# Reshaping an antibody Fv against the C.SnaBI control protein

The starting design was an antibody Fv, with loops from both VH and VL resting against the bacterial C.SnaBI control protein. All the structures and binding effects described here were computed, and none was measured.

Target sequence: MNSLSTAIAQALVKYRHLSHLSQEELADAAGIHRTYVSQIERGLKMPTVAILFKISKALNIRASDLIGEIEGQYAELQD

Starting design: VH: EVQLVESGGGLVKPGGSLRLSCAASGFTFSEYPMHWVRQTPEKRLEWVATIVLNGKIKYFPDSVKGRFTISRDNAKNSLYLQMNSLRAEDTAVYYCARDRVESSGRSRGTYDVWGQGTTVTVSS VL: DIVMTQTPLSLSVTPGQPASISCKSSQRLLDDDGDINLNWYLQKPGQSPQLLIYYVSDRASGVPDRFSGSGSGTDFTLKISRVEAEDVGVYYCMQSSFRPYTFGGGTKVEIK

Modelled complex:
Amino acid sequence: MNSLSTAIAQALVKYRHLSHLSQEELADAAGIHRTYVSQIERGLKMPTVAILFKISKALNIRASDLIGEIEGQYAELQD
Amino acid sequence: EVQLVESGGGLVKPGGSLRLSCAASGFTFSEYPMHWVRQTPEKRLEWVATIVLNGKIKYFPDSVKGRFTISRDNAKNSLYLQMNSLRAEDTAVYYCARDRVESSGRSRGTYDVWGQGTTVTVSS
Amino acid sequence: DIVMTQTPLSLSVTPGQPASISCKSSQRLLDDDGDINLNWYLQKPGQSPQLLIYYVSDRASGVPDRFSGSGSGTDFTLKISRVEAEDVGVYYCMQSSFRPYTFGGGTKVEIK
């Protein structure tokens, strides 16, 4: 698992928990499969920008907020 | 120090309405999910409502769904519970509670800070 | 709804002796994160509830190590290794794995 996929996983887990959503609930709200949410959160899949927009909408945050969290997590892992 | 202070409780007749407030201090309010929990005269604890950071996602049990509304004003560090169509069974001490949040994001419905409570009595 | 059943309803304990409180859930509490969101609260006389234990066994900040939580599946236990006078109050288990979030009925602990 590389630093970027770890940063994406950590950002997604954080925002999903803050929204009190299960992986299944997030997947349903985003229109993606629950297995895909699980794989992203385990660092096994890298979502496209389109998927990040769907996830952000389901979390009721801006895509830029999610990407900003990913960027912050990534910076922490690099140093 | 981290504090939550509830207000707005009182005596109200069945069918009436009441608005509770919770003032938060000592922490970055906008970063925490917030909750209302009530304690009945029989000392049972019941979850009443949850609101997430930006106030747009809210959860309620069936017993109050459609009658209660939760809201927050992050600029004022304030949480609210609007209670409509009150019933005798809504008589309780109402607590606001802060969700425990870790930087890792491992947090779900663990109430690490509670207010002192405000009493709501629904009686003829 | 997940029913949380606590036993006993009350305990009378000689100071310095152990106490054990059972909490049983009507279904398993393991969520799709692999977490068991089982919490314990203490409400001392005249006070608001306070968090003791989360994730079954993790002590909240400032909670003495004489408090320990354990359990799995549907069966959970809070143990106090040596009960002190300040431990008097009502203990509640609570699950936050699945909405609606639900509390046990409480266990009153008193000193003999």

Numbering runs sequentially along each chain, without an antibody scheme. Binder residues are labelled VH or VL.

The Fv sat over the end of a target helix and the loop that follows it. Target H20, in that loop, was surrounded by VH P33, T50, Y59 and D99, and by VL R99 and Y101. Target L18, on the helix, lay against VH P33, L53 and V101. On one flank, CDR-H2 reached target L59 and N60. On the other, VL D32 and D33 formed salt bridges with target R34 and R16, respectively.

A script chose the substitutions. Each mutant was built on the best design so far, the incumbent, and compared with it.

## VH P33->V

VH P33, in CDR-H1, rested against target L18 and H20 before it was changed to valine. Binding-wise, the mutant was predicted to be severely impaired. It could not be placed reliably on the target, so its contacts were unknown. Proline's rigid ring may have helped shape the loop.

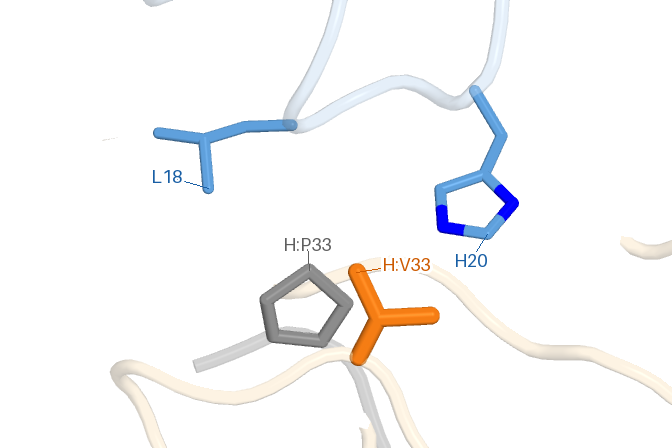
VH P33->V beside target L18 and H20, with the old side chain gray, the new one orange and target residues blue. Each close-up shows one of several predicted models, with close polar atoms joined by dashes; some don't hold up in repeat predictions, and the text doesn't count them.

## VH I57->L + VH S107->D + VL D32->Y

VH I57 in CDR-H2 touched target L59 and N60, and VH S107 in CDR-H3 grazed target H17. VL D32 in CDR-L1 contacted target S22 and Q23 and paired with R34. The predicted effect on binding, judged against the incumbent, was a large reduction. No dependable binding arrangement emerged. Trading a salt bridge for a bulky tyrosine may have hurt, but no substitution could be singled out.

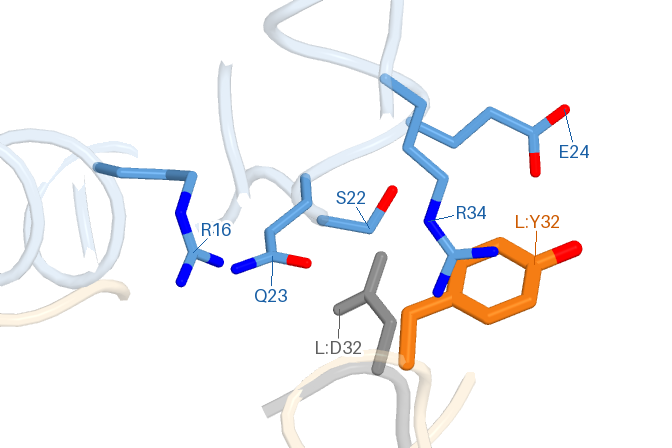
VL D32->Y laid onto the earlier design's pose, with target R16, S22, Q23, E24 and R34.

## VL Y101->K

Lysine replaced VL Y101, a CDR-L3 residue that lay against target H20 and hydrogen-bonded to it. The computed consequence was greatly weakened binding. The mutant's position on the target was uncertain. A flexible, charged chain was probably a poor substitute for an aromatic wall beside the histidine.

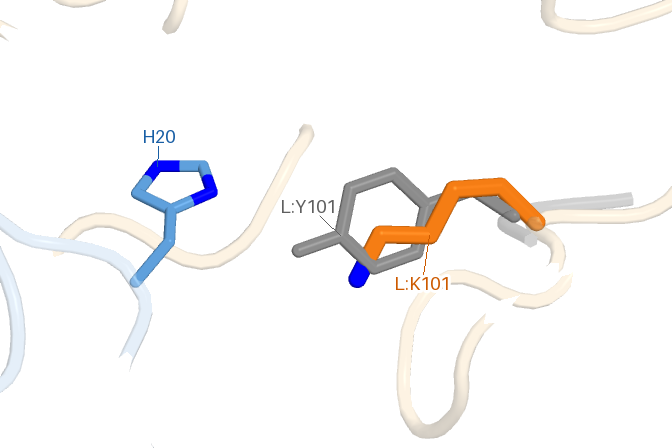
VL Y101->K next to target H20.

## VH Y59->V

VH Y59, in CDR-H2, leaned on target H20 and hydrogen-bonded to the backbone of target S19. With valine there, modelled binding was badly impaired. There was no trustworthy complex to inspect, but valine lacks both the ring and the hydroxyl, and likely could do neither job.

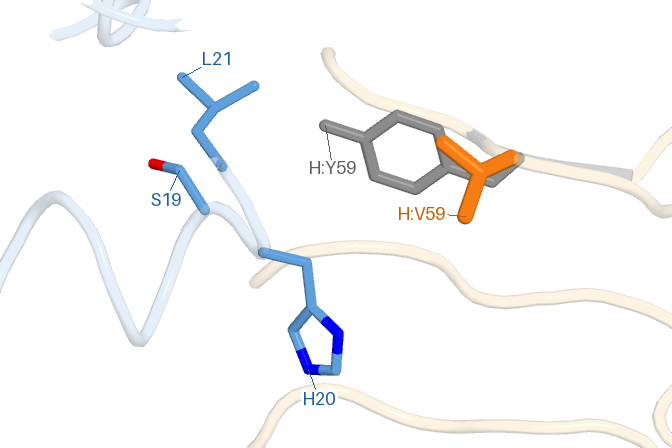
VH Y59->V with target S19, H20 and L21.

## VH S107->K

VH S107, which only brushed target H17, became lysine. The predicted effect on binding was an improvement, and this mutant became the incumbent.

The lysine made no lasting target contact. Its neighbor VH R108 settled against target H17, while VL D32 lost its hold on target Q23. The benefit was therefore probably indirect, perhaps through the conformation of CDR-H3.

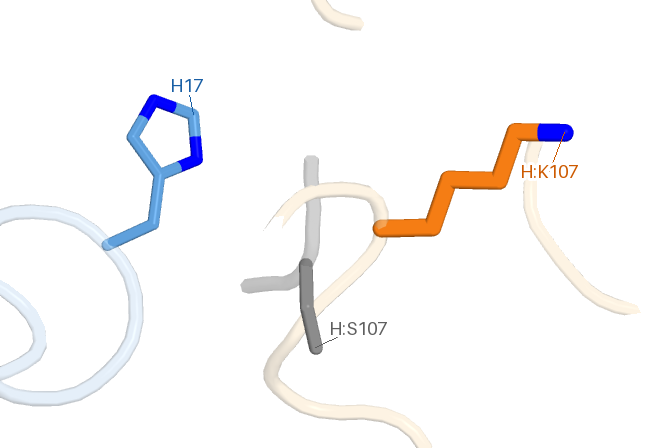
VH S107->K near target H17.

## VH L53->F + VH I57->R + VH V101->I

VH L53 in CDR-H2 and VH V101 in CDR-H3 both touched target L18, while VH I57 met target L59 and N60. The computed consequence of enlarging all three was roughly preserved binding, and the incumbent stayed.

VH F53 reached target Y15 as well as L18, and VH I101 stayed on L18. VH R57 lay along target L21 and hydrogen-bonded to target N60 and the A58 backbone. However, VH R108 left target H17 and H20, so gains and losses may have cancelled.

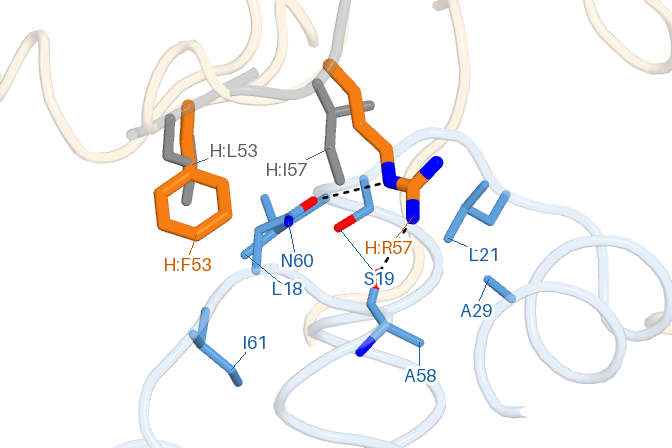
VH I57->R and VH L53->F with target L18, L21, A58 and N60.

## VH L53->F

This time VH L53, on target L18, was the only residue changed. Binding-wise, the mutant was predicted to be impaired. The phenylalanine again touched target Y15 and L18, so the broader contact was no benefit in itself. The contacts did not explain the loss.

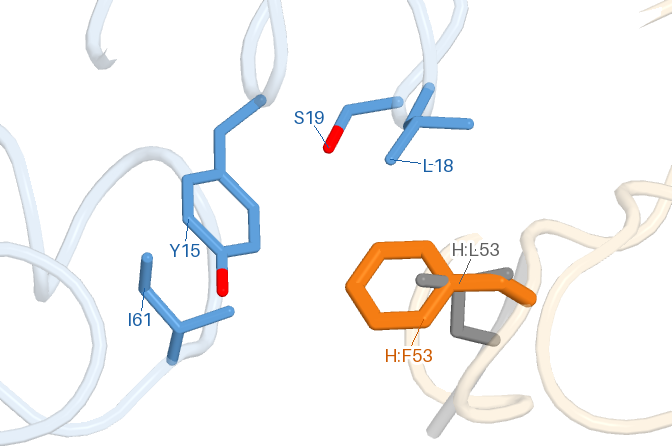
VH L53->F among target Y15, L18, S19 and I61.

## VH V101->I

VH V101, also on target L18, was lengthened by one carbon. The modelled effect on binding, relative to the incumbent, was a large reduction. Isoleucine still touched L18, leaving no obvious cause, though space may have been tight. Since this substitution and VH L53->F each hurt alone, VH I57->R may have offset them in the earlier combination.

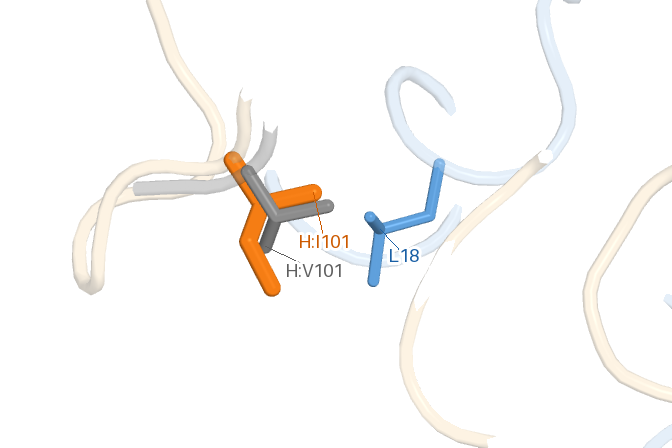
VH V101->I beside target L18.

## VH P33->V, with VH K107 present

Valine was tried again at VH P33, which in this incumbent only skimmed target L18 and H20. The predicted consequence was much weaker binding. This time a complex could be modelled, with valine against target H20 and VH G105 and VL D32 gaining hydrogen bonds. Losing despite those contacts suggested that proline mattered for loop shape.

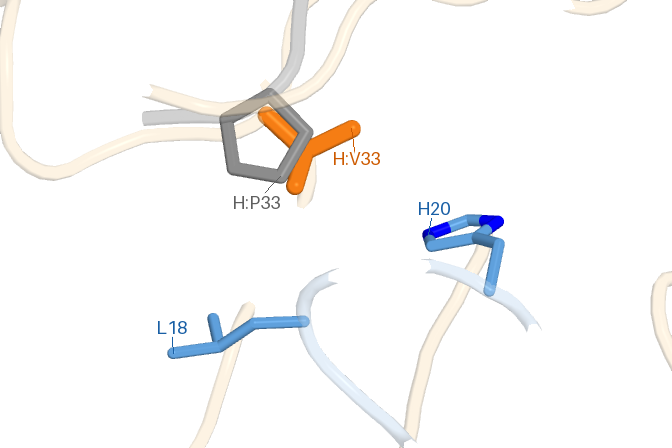
VH P33->V with target L18 and H20.

## VH L53->F + VH I57->R + VH T110->D

The substitutions at VH L53, on target L18, and VH I57, on target L59 and N60, returned with one at VH T110, a CDR-H3 residue without a regular target contact. Predicted binding was improved, and all three were carried forward in the new incumbent.

VH F53 again spanned target Y15 and L18. VH R57 lay on target L21 and hydrogen-bonded to N60 and the A58 backbone, while VH D110 just grazed target H20. Arginine suits the end of a helix, where backbone carbonyls are often exposed. Because VH F53 alone had hurt, the gain probably depended on the arginine, the aspartate or both.

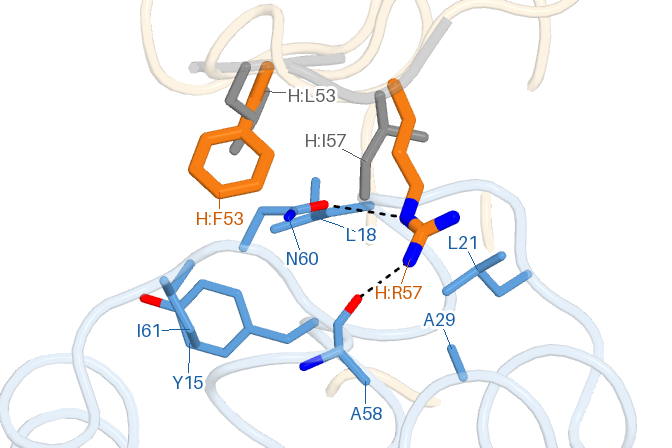
VH I57->R and VH L53->F with target Y15, L18, L21, A58 and N60.

## VH P33->G + VH R57->K + VL D32->N

VH P33 now sat against target L18 and H20, and VH R57 bridged target L21, A58 and N60. VL D32 touched target S22 and bonded to the backbone of Q23 and E24, close to E24's negative charge. The computed effect on binding was a large reduction.

Lysine kept the arginine's contacts, but glycine lost touch with the target and asparagine only brushed target Q23 and R34. Those losses were the likelier causes, although the combination could not separate them.

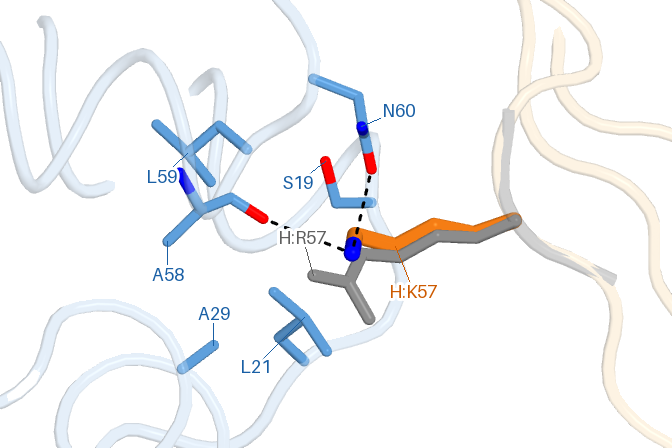
VH R57->K with target S19, L21, A58, L59 and N60.

## VH V101->D + VH R108->L

In CDR-H3, VH V101 nestled against target K14, H17 and L18, while VH R108 lay on target H17 and hydrogen-bonded to H20. The predicted consequence of replacing both was sharply weakened binding. No reliable placement was found. Putting a charge against leucine and removing a hydrogen-bond donor could each have contributed.

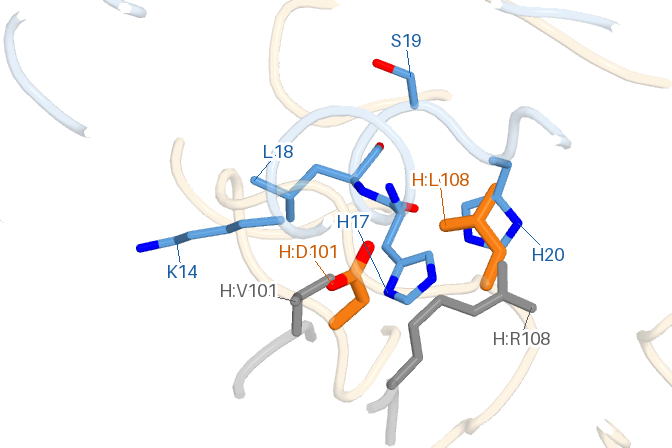
VH R108->L and VH V101->D laid onto the earlier design's pose, with target K14, H17, L18, S19 and H20.

## VH Y59->Q + VL D33->R + VL Y101->T

VH Y59 and VL Y101 both flanked target H20. VL D33, in CDR-L1, paired with target R16 and hydrogen-bonded to H17, but sat near the like-charged target E41. In the prediction, this mutant's binding was impaired.

VL R33 formed a salt bridge with target E41 and touched V13 and Q23, but now faced the positive R16. VH Q59 bonded to the backbone of target H20, and VL T101 made no persistent contact. One charge conflict had replaced another, which probably did little to offset the missing rings.

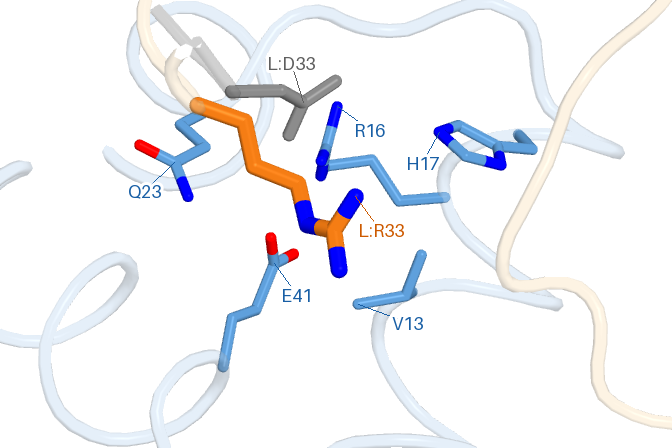
VL D33->R among target V13, R16, H17, Q23 and E41.

## VH Y59->K

VH Y59, still on target H20 and the S19 backbone, was changed to lysine. Against the incumbent, the modelled effect on binding was a large reduction. Lysine made only glancing contact with target L21, suggesting that length and a polar tip could not stand in for tyrosine's flat ring and fixed hydroxyl.

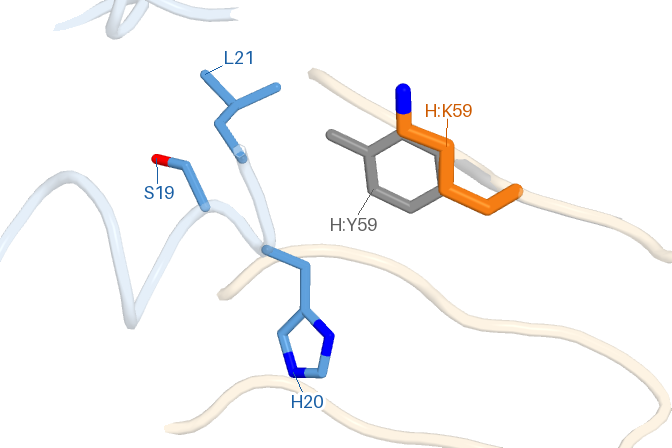
VH Y59->K with target S19, H20 and L21.

## VH N54->D + VH G105->A + VL D32->S

VH N54 in CDR-H2 hydrogen-bonded to the backbone of target N60, and VL D32 to that of target Q23 and E24. In CDR-H3, the backbone of VH G105 bonded to target H17. The computed consequence was far weaker binding.

VH D54 scarcely reached target N60 and I61, VH A105 touched target K14 instead of H17, and VL S32 kept only the bond to E24. VH R57 and VL D33 also lost hydrogen bonds. The damage was plausibly spread across this polar network.

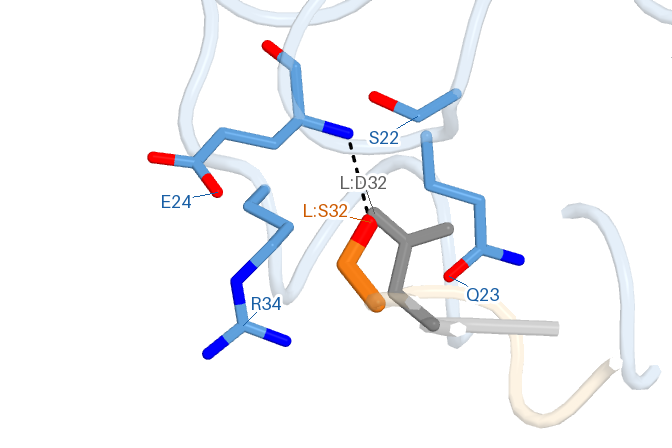
VL D32->S with target S22, Q23, E24 and R34.

## VH R108->E

This substitution reversed the charge of VH R108, which contacted target H17 and H20. Binding-wise, the mutant was predicted to be heavily impaired. Glutamate hardly touched H17 and lost the bond to H20. VH K107 picked up contacts with target H17, but apparently could not replace the arginine's reach across both histidines.

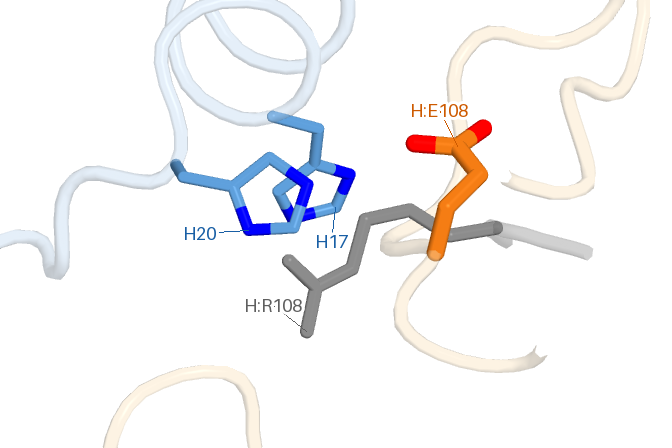
VH R108->E beside target H17 and H20.

## VH Y59->A

Alanine removed the ring and hydroxyl with which VH Y59 engaged target H20 and S19. The predicted effect on binding was a large reduction. Alanine made no stable target contact, and VH R57 lost its bond to target N60. As with the other replacements here, the result pointed to a need for tyrosine's combined packing and hydrogen bonding.

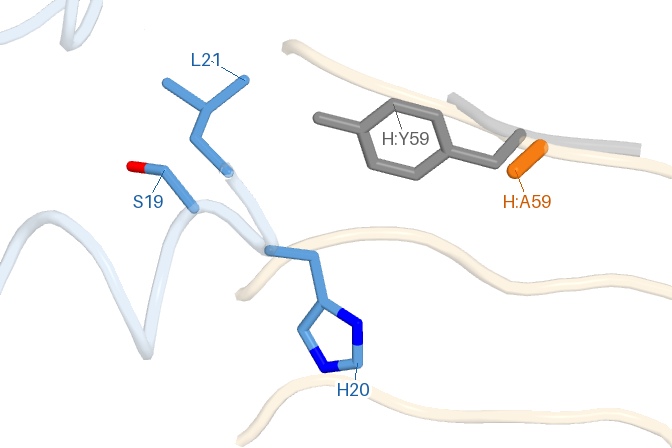
VH Y59->A with target S19, H20 and L21.

## VH V52->G + VL S96->G

VH V52 in CDR-H2 rested on target S19, whereas VL S96 in CDR-L3 had no consistent target contact. The computed consequence of turning both into glycine was strengthened binding, and the mutant became the incumbent.

VH G52 only grazed target L18 and S19, and VL G96 still had no settled contact. Around them, VH F53 gained a backbone-to-backbone hydrogen bond with target L18, VH R57 met target S19, and VH H35 met target H20. Removing the valine may have let CDR-H2 sit closer, though neither glycine was tested alone.

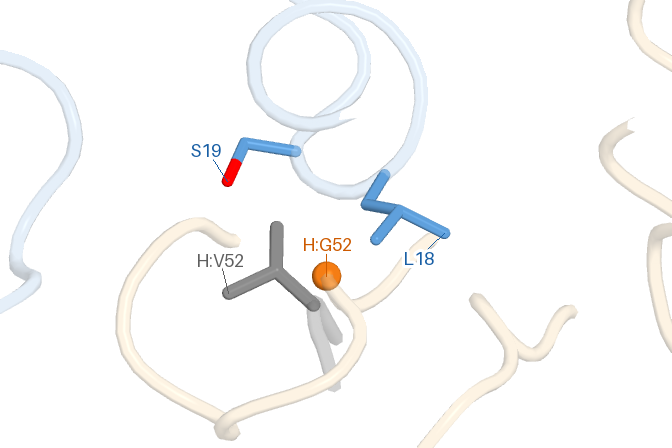
VH V52->G beside target L18 and S19.

## The resulting design

That last mutant was the best overall, with a confidently modelled interface and predicted binding far better than the starting design's. It carried VH V52->G + VH L53->F + VH I57->R + VH S107->K + VH T110->D + VL S96->G.

Final design: VH: EVQLVESGGGLVKPGGSLRLSCAASGFTFSEYPMHWVRQTPEKRLEWVATIGFNGKRKYFPDSVKGRFTISRDNAKNSLYLQMNSLRAEDTAVYYCARDRVESSGRKRGDYDVWGQGTTVTVSS VL: DIVMTQTPLSLSVTPGQPASISCKSSQRLLDDDGDINLNWYLQKPGQSPQLLIYYVSDRASGVPDRFSGSGSGTDFTLKISRVEAEDVGVYYCMQGSFRPYTFGGGTKVEIK

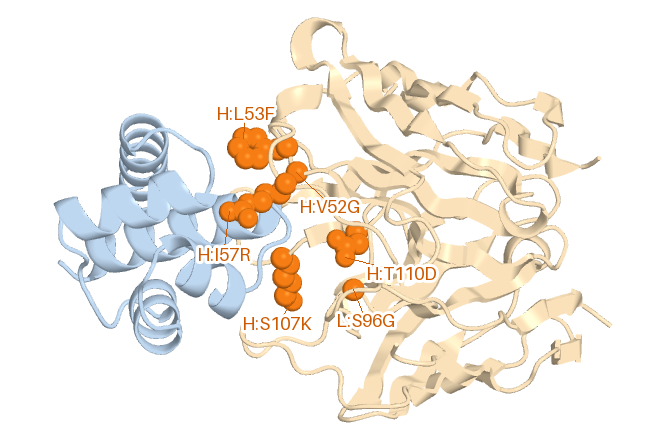
The whole final complex, with the target pale blue, the binder pale orange and side chains that differ from the start as orange spheres.

## What this target wants from a binder

The predictions favored a close enclosure of target H20, with tyrosines at VH 59 and VL 101 supplying rings and hydrogen bonds, and arginine at VH 108 spanning target H17 and H20. Beside target L18, they favored proline at VH 33 and a compact valine at VH 101. VH D99 and VL R99 also bonded to target H20, but were never varied.

On the flanks, the best models kept VH N54, VL D32 and VL D33 as polar partners and used VH R57 to reach target A58 and N60. That arginine, VH G52, VH F53, VH D110 and VL G96 were favored only as parts of combinations. VH K107 helped on its own, apparently indirectly.

The predictions argued against removing either tyrosine, replacing the proline, enlarging VH V101 or reversing the charge of VH R108. They also showed no benefit from extra bulk alone near target L18, and favored designs that adjusted the surrounding loops while keeping the enclosure of H20 intact.